The surface this antibody covers is a patch of strands and neighboring loops, where greasy side chains lie among charged and polar ones. It belongs to a cell surface adherence protein from Bacilli, annotated with a collagen-binding domain and an LPXTG cell wall anchor.

The target sequence: STGDVTLTKTDATTKAALAGAVYELQDATGKVLKMGLTTDTTGQLTVSGLTAGNYQFVETKAPSGYQLNAAPLSFTIKPNQTAVVTVAATDEPVTEPG

The starting antibody Fv: VH: QVQLQQSGAELVRPGTSVKISCKASGYTSTFYPIGWVKQRPGHGLEWIGDILLGDGTTNYNEKFKGKATLTADTSSSTAYMQLSSLTSEDSAVYFCATRQKGGGYWGQGTTLTVSS VL: DIQMTQSSSSFSVSLGDRTTITCKASEDIEDMLAWFQQKPGNAPRLLISGASILETGVPSRFSGSGSGKDYTLSITSLQTEDVATYYCQQMKSDLITFGGGTKLEIK

Every structure here is computed, and so is every verdict on whether a swap strengthens, weakens or maintains binding. Numbering is sequential along each chain. Antibody residues are marked heavy or light, and unmarked residues belong to the target.

## Trial 1: heavy 31 and 99

The heavy chain takes F to L at position 31 and R to K at position 99, and the predicted effect is negative. Heavy L31 still rests on P72, while heavy K99 loses the arginine's faint touch on K31. These small differences do little to explain the result, and the starting design stays.

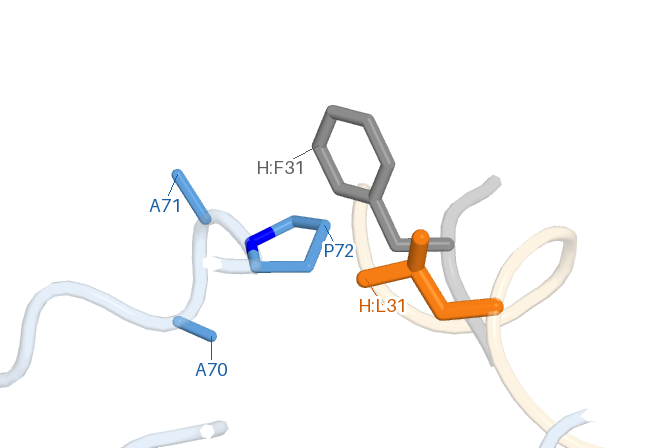
Heavy F to L at position 31 near A70, A71 and P72, with the old side chain gray, the new one orange and target residues blue. Throughout, dashed lines are the polar contacts of just the one model drawn; only those that persist from model to model count as bonds in the text.

## Trial 2: heavy 52, light 91

Swapping heavy L to I at position 52 and light M to S at position 91 has a strongly negative predicted effect. The model cannot place this variant reliably. Heavy L52 only grazes T29, but light M91 lies against V32 and M35, a greasy patch that serine is probably too short and polar to cover.

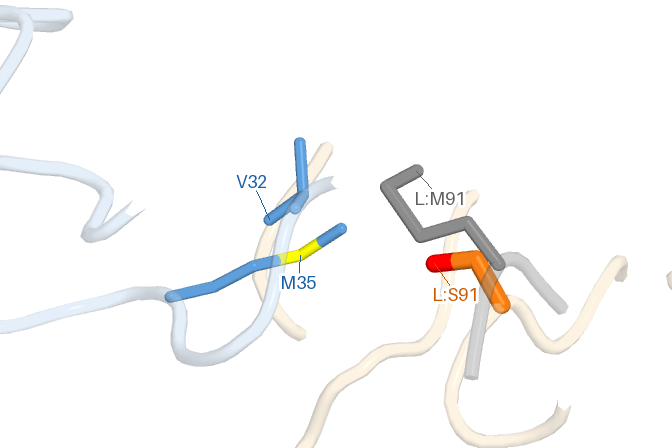
Light M to S at position 91, with V32 and M35.

## Trial 3: heavy 32 and 100

With heavy Y to I at position 32 and Q to N at position 100, the predicted effect is sharply negative. No dependable pose emerges. Heavy Y32 normally leans on V58, and heavy Q100 just reaches E24, E59 and T60, so shortening either could leave a gap.

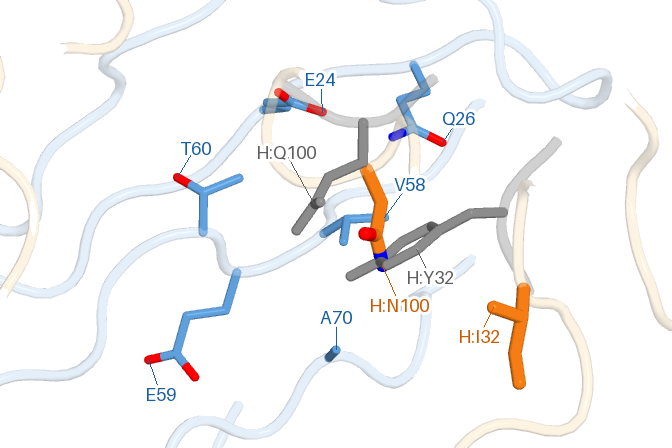
Heavy Y to I at position 32 and Q to N at position 100, with E24, V58, E59 and T60.

## Trial 4: heavy 32 and 52, light 53

Heavy Y to I at position 32 joins heavy L to E at position 52 and light I to A at position 53. The predicted effect is very negative, and the pose is uncertain. Alanine likely gives up the hydrophobic contact of light I53 with V22, though either heavy swap could also be responsible.

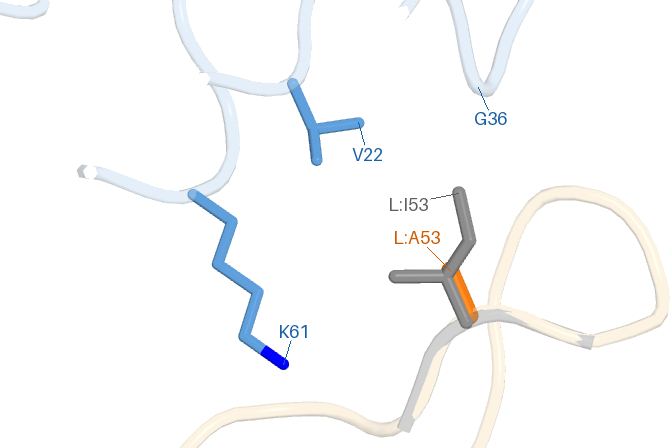
Light I to A at position 53, overlaid on the earlier pose, with V22, G36 and K61.

## Trial 5: heavy 33 and 54

For heavy P to I at position 33 and G to K at position 54, the predicted effect is positive. Heavy I33 sits on G30 as the proline does, heavy position 54 makes no lasting contact either way, and heavy Y32 leaves V58. Isoleucine may fit the exposed backbone at G30 better, but the contacts offer no clear explanation. This becomes the best design so far.

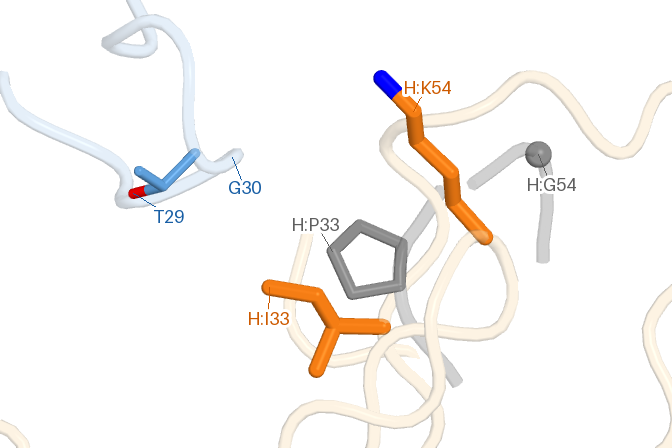
Heavy P to I at position 33 and G to K at position 54, with T29 and G30.

## Trial 6: heavy 31 and 33

Next come heavy F to K at position 31 and I to F at position 33, with a strongly negative predicted effect. In the best design so far, heavy F31 lies across A28, T29, G30 and Q56, whereas lysine only skims that area. Heavy F33 keeps the G30 contact, so the lost ring at heavy position 31 is the likelier cause.

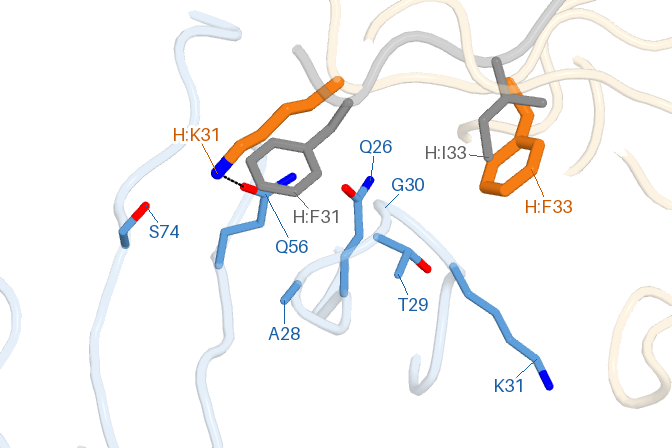
Heavy F to K at position 31 and I to F at position 33, with A28, T29, G30 and Q56.

## Trial 7: heavy 33 and 102, light 53

This trial combines heavy I to H at position 33, heavy G to L at position 102 and light I to Y at position 53. The predicted effect is steeply negative, with no trustworthy pose. Heavy I33 meets G30, the heavy G102 backbone hydrogen-bonds to E24, and light I53 covers V22 and G36. Larger side chains may crowd any of these spots.

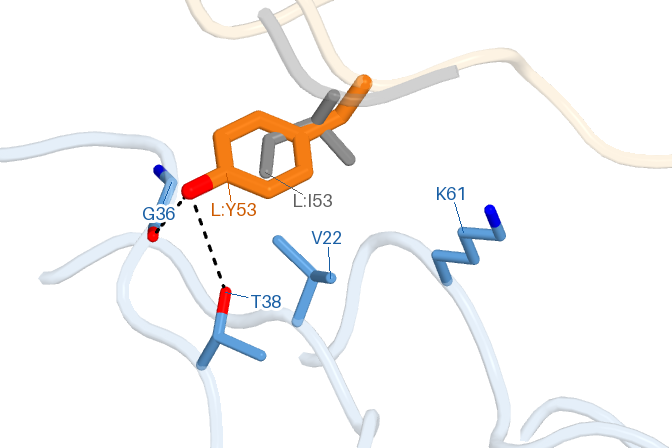
Light I to Y at position 53, with V22, G36, T38 and K61.

## Trial 8: heavy 52, light 33

Heavy L to N at position 52 and light L to W at position 33 bring a positive predicted effect. Where leucine grazes T29, asparagine's amide hydrogen-bonds to its backbone, a natural match for an exposed loop. Light W33 gains a faint touch on M35. Heavy F31 leaves Q56, but heavy T30 settles against V58 and A70 and bonds to the A70 backbone. Both swaps carry forward.

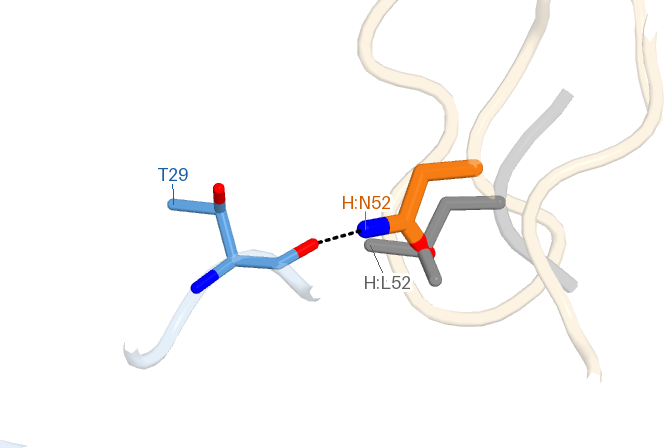
Heavy L to N at position 52, with T29.

## Trial 9: heavy 33, light 54

When heavy I to P at position 33 is paired with light L to G at position 54, the predicted effect is strongly negative. The restored proline misses G30, and light G54 loses the backbone hydrogen bond to K61, perhaps because glycine loosens the loop. The antibody shifts, and heavy Y32 gains a bond to E24 while heavy T30 loses its hold on V58 and its bond to A70.

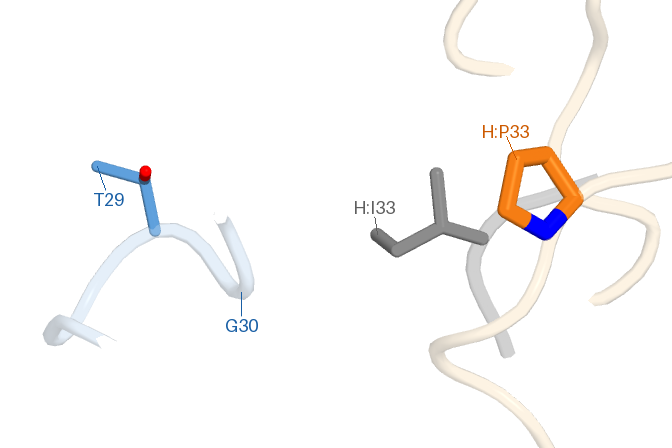
Heavy I to P at position 33, with T29 and G30.

## Trial 10: heavy 31, 55 and 103

The heavy chain takes F to W at position 31, D to T at position 55 and G to S at position 103. The predicted effect is positive. Heavy F31 lies on V58 and A70, while the broader tryptophan spans V58 and E24. Heavy Q100 trades a hydrogen bond with Q26 for one with the G30 backbone, and heavy Y32 loses its bond to Q56.

The other swaps make no lasting target contact, which points to the tryptophan without isolating it. All three enter the best design so far.

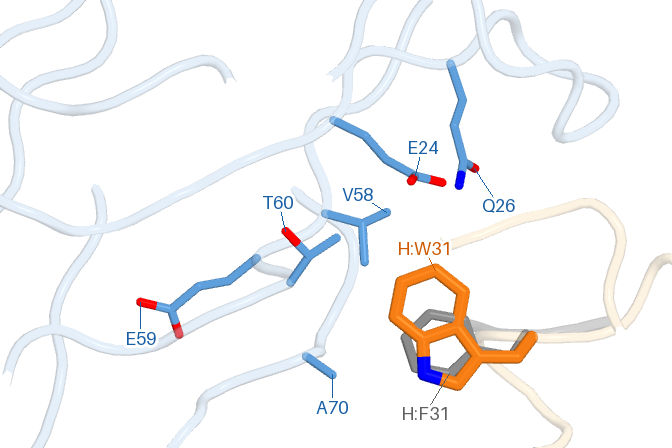
Heavy F to W at position 31, with E24, V58 and A70.

## Trial 11: heavy 31, 52 and 57

Heavy W to N at position 31, N to L at position 52 and T to K at position 57 give a negative predicted effect. Heavy N31 leaves E24 and V58 and only brushes the loop from A28 to G30. Heavy L52 touches T29 but has no amide to bond with it, and heavy T30 lets go of A70. Heavy position 57 stays clear of the target.

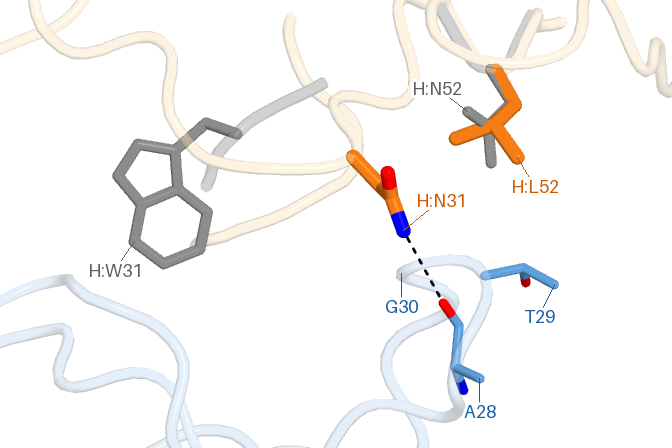
Heavy W to N at position 31 and N to L at position 52, with the old binder overlaid on the new pose beside A28, T29 and G30.

## Trial 12: light 31 and 32

In the light chain, D to G at position 31 and M to F at position 32 have a negative predicted effect. Light position 31 grazes M35 either way. Light M32 follows the stretch from V32 to M35, but phenylalanine misses K34, possibly because a rigid ring adapts less well. The salt bridge from light D94 to K31 also disappears.

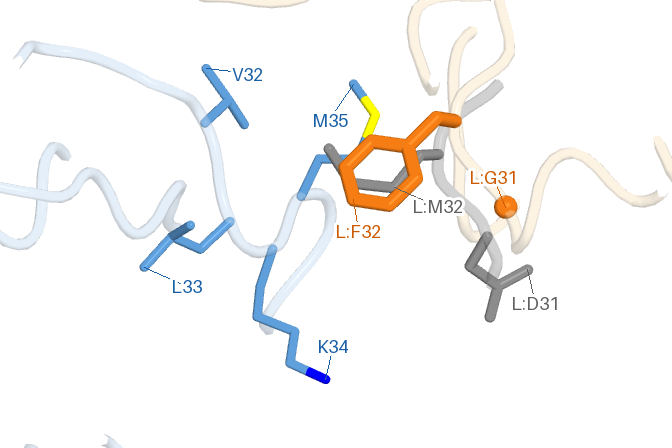
Light D to G at position 31 and M to F at position 32, with V32, L33, K34 and M35.

## Trial 13: heavy 102, light 94

Heavy G to K at position 102 accompanies light D to Q at position 94, and the predicted effect is severely negative. The pose becomes unreliable. Neutral glutamine cannot reproduce the salt bridge to K31, and lysine may not fit where heavy G102 skims E24 and M35.

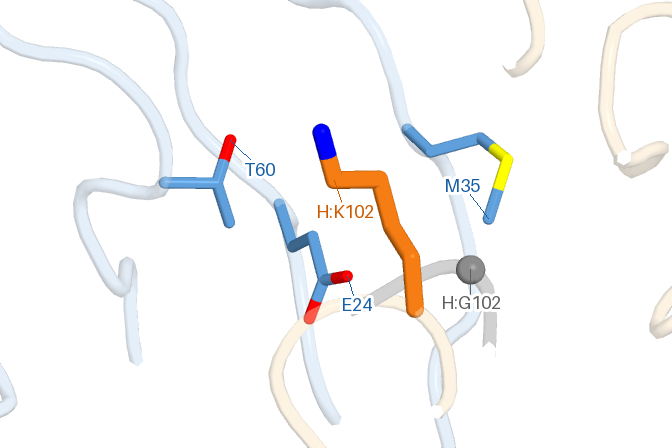
Heavy G to K at position 102, with E24, M35 and T60.

## Trial 14: heavy 52 and 101, light 91

The swaps are heavy N to L at position 52, heavy K to Y at position 101 and light M to S at position 91. Their predicted effect is strongly negative. Heavy Y101 keeps the backbone bond to E24 and the T60 contact, and even adds V58. However, heavy W31 moves from V58 to Q56, the hydrogen bonds to T29 and A70 vanish, and light S91 hardly reaches M35. The tyrosine may be competing with heavy W31 for space.

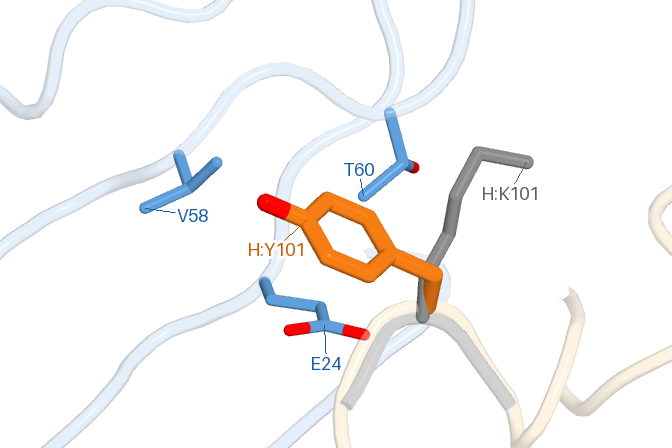
Heavy K to Y at position 101, with E24, V58 and T60.

## Trial 15: heavy 100 and 101

With heavy Q to Y at position 100 and K to Q at position 101, the predicted effect is very negative. Heavy Y100 loses glutamine's G30 backbone bond and V32 contact. As the pose shifts, heavy Q101 leaves E24 and T60 for V58 and A70, which heavy W31 and T30 vacate. A new salt bridge from heavy R99 to E24 apparently cannot compensate.

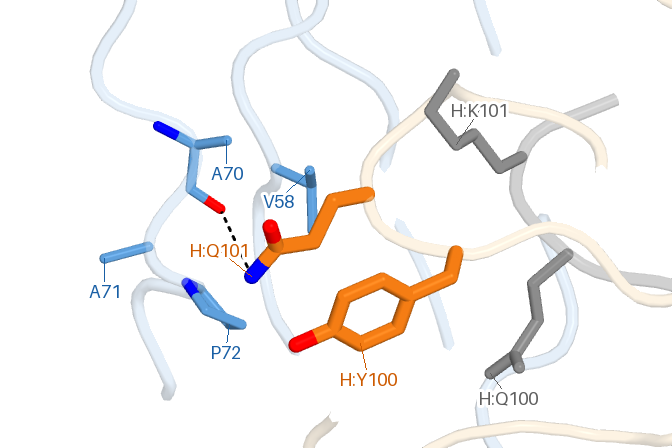
Heavy Q to Y at position 100 and K to Q at position 101, with the old binder overlaid on the new pose beside V58, A70, A71 and P72.

## Trial 16: light 54 and 94

Light L to F at position 54 and D to T at position 94 produce a sharply negative predicted effect, leaving the pose unresolved. Threonine lacks the charge that pairs with K31, echoing trial 13. Phenylalanine could in principle keep the backbone bond to K61, though its bulk may interfere.

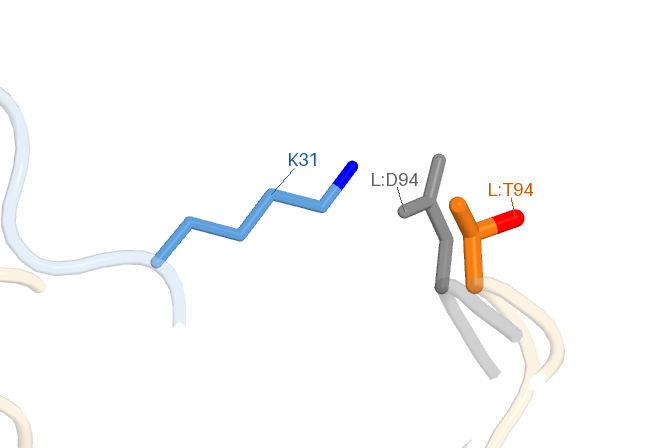
Light D to T at position 94, overlaid on the earlier pose, with K31.

## Trial 17: heavy 31 and 33

For heavy W to N at position 31 and I to T at position 33, the predicted effect is negative. Heavy N31 hydrogen-bonds to Q56 but abandons E24 and V58, and heavy T33 only brushes T29 and G30. Heavy T30 also loses its A70 bond. A new polar contact seems a poor trade for broad packing.

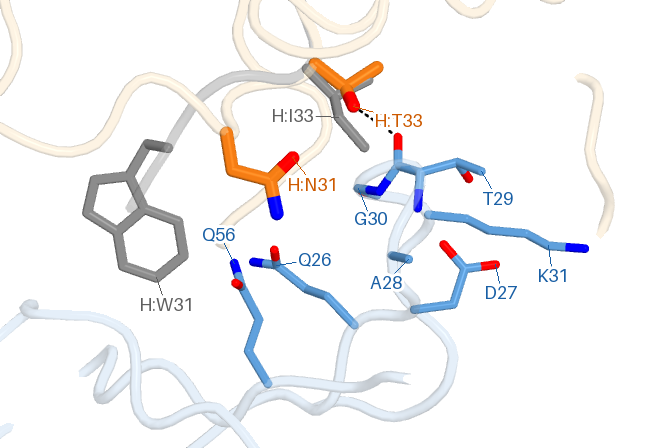
Heavy W to N at position 31 and I to T at position 33, with the old binder overlaid on the new pose beside T29, G30 and Q56.

## Trial 18: heavy 32, light 49

Heavy Y to R at position 32 comes with the light framework swap S to Y at position 49, and the predicted effect is negative. Light Y49 looks useful, turning a faint M35 contact into packing on M35 and T60 plus a hydrogen bond to T60. But heavy R32 exchanges the ring's contact with G30 for a bond to the A28 backbone, and heavy T30 stops packing on A70. These losses may outweigh the gain.

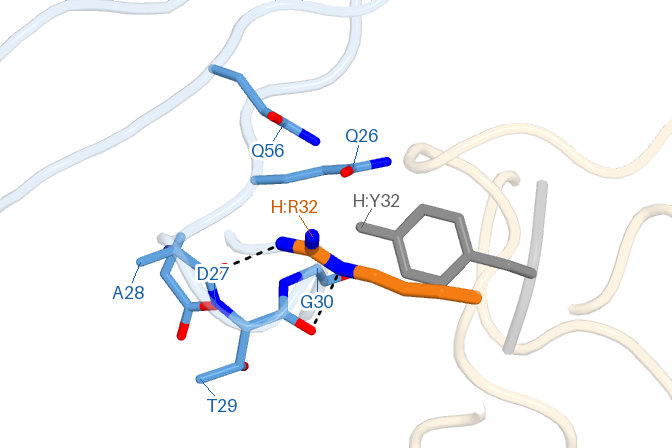
Heavy Y to R at position 32, with A28, T29 and G30.

## What this target wants

The overall best is the design from trial 10, which also carries the swaps from trials 5 and 8. It has a confidently modelled interface and is predicted to bind far better than the start.

Its sequence: VH: QVQLQQSGAELVRPGTSVKISCKASGYTSTWYIIGWVKQRPGHGLEWIGDINLKTGTTNYNEKFKGKATLTADTSSSTAYMQLSSLTSEDSAVYFCATRQKGSGYWGQGTTLTVSS VL: DIQMTQSSSSFSVSLGDRTTITCKASEDIEDMWAWFQQKPGNAPRLLISGASILETGVPSRFSGSGSGKDYTLSITSLQTEDVATYYCQQMKSDLITFGGGTKLEIK

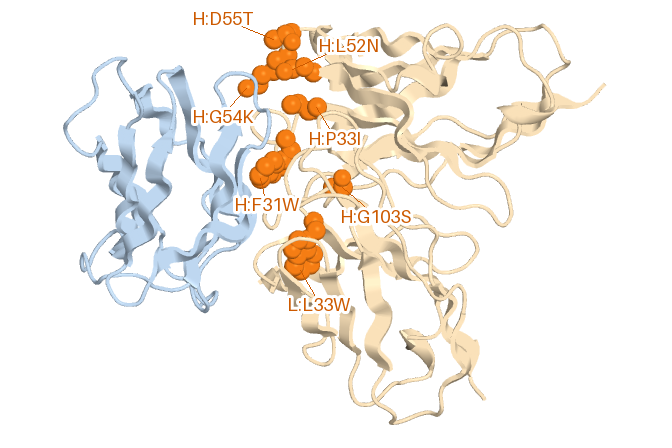
The whole final complex, with the target pale blue, the binder pale orange and side chains that differ from the start as orange spheres.

On the heavy chain, the predictions favor a large aromatic at position 31, where tryptophan covers E24 and V58, with Y32 and I33 of that chain resting on the target's G30. They also favor polar side chains that meet exposed backbone: heavy T30 with A70, heavy N52 with T29 and heavy Q100 with G30. Heavy K101 lies on T60 and bonds to E24 through its own backbone.

On the light chain, they favor flexible hydrophobic side chains, with light M32 along V32 to M35 and light M91 on M35. Light I53 covers V22, the light L54 backbone bonds to K61, and light D94 supplies a negative charge opposite K31.

The predictions disfavor shrinking these hydrophobic contacts, neutralizing light D94, putting a polar side chain at heavy position 31 or adding a long one at heavy position 102. Because every trial combines swaps, these preferences are inferences from recurring patterns.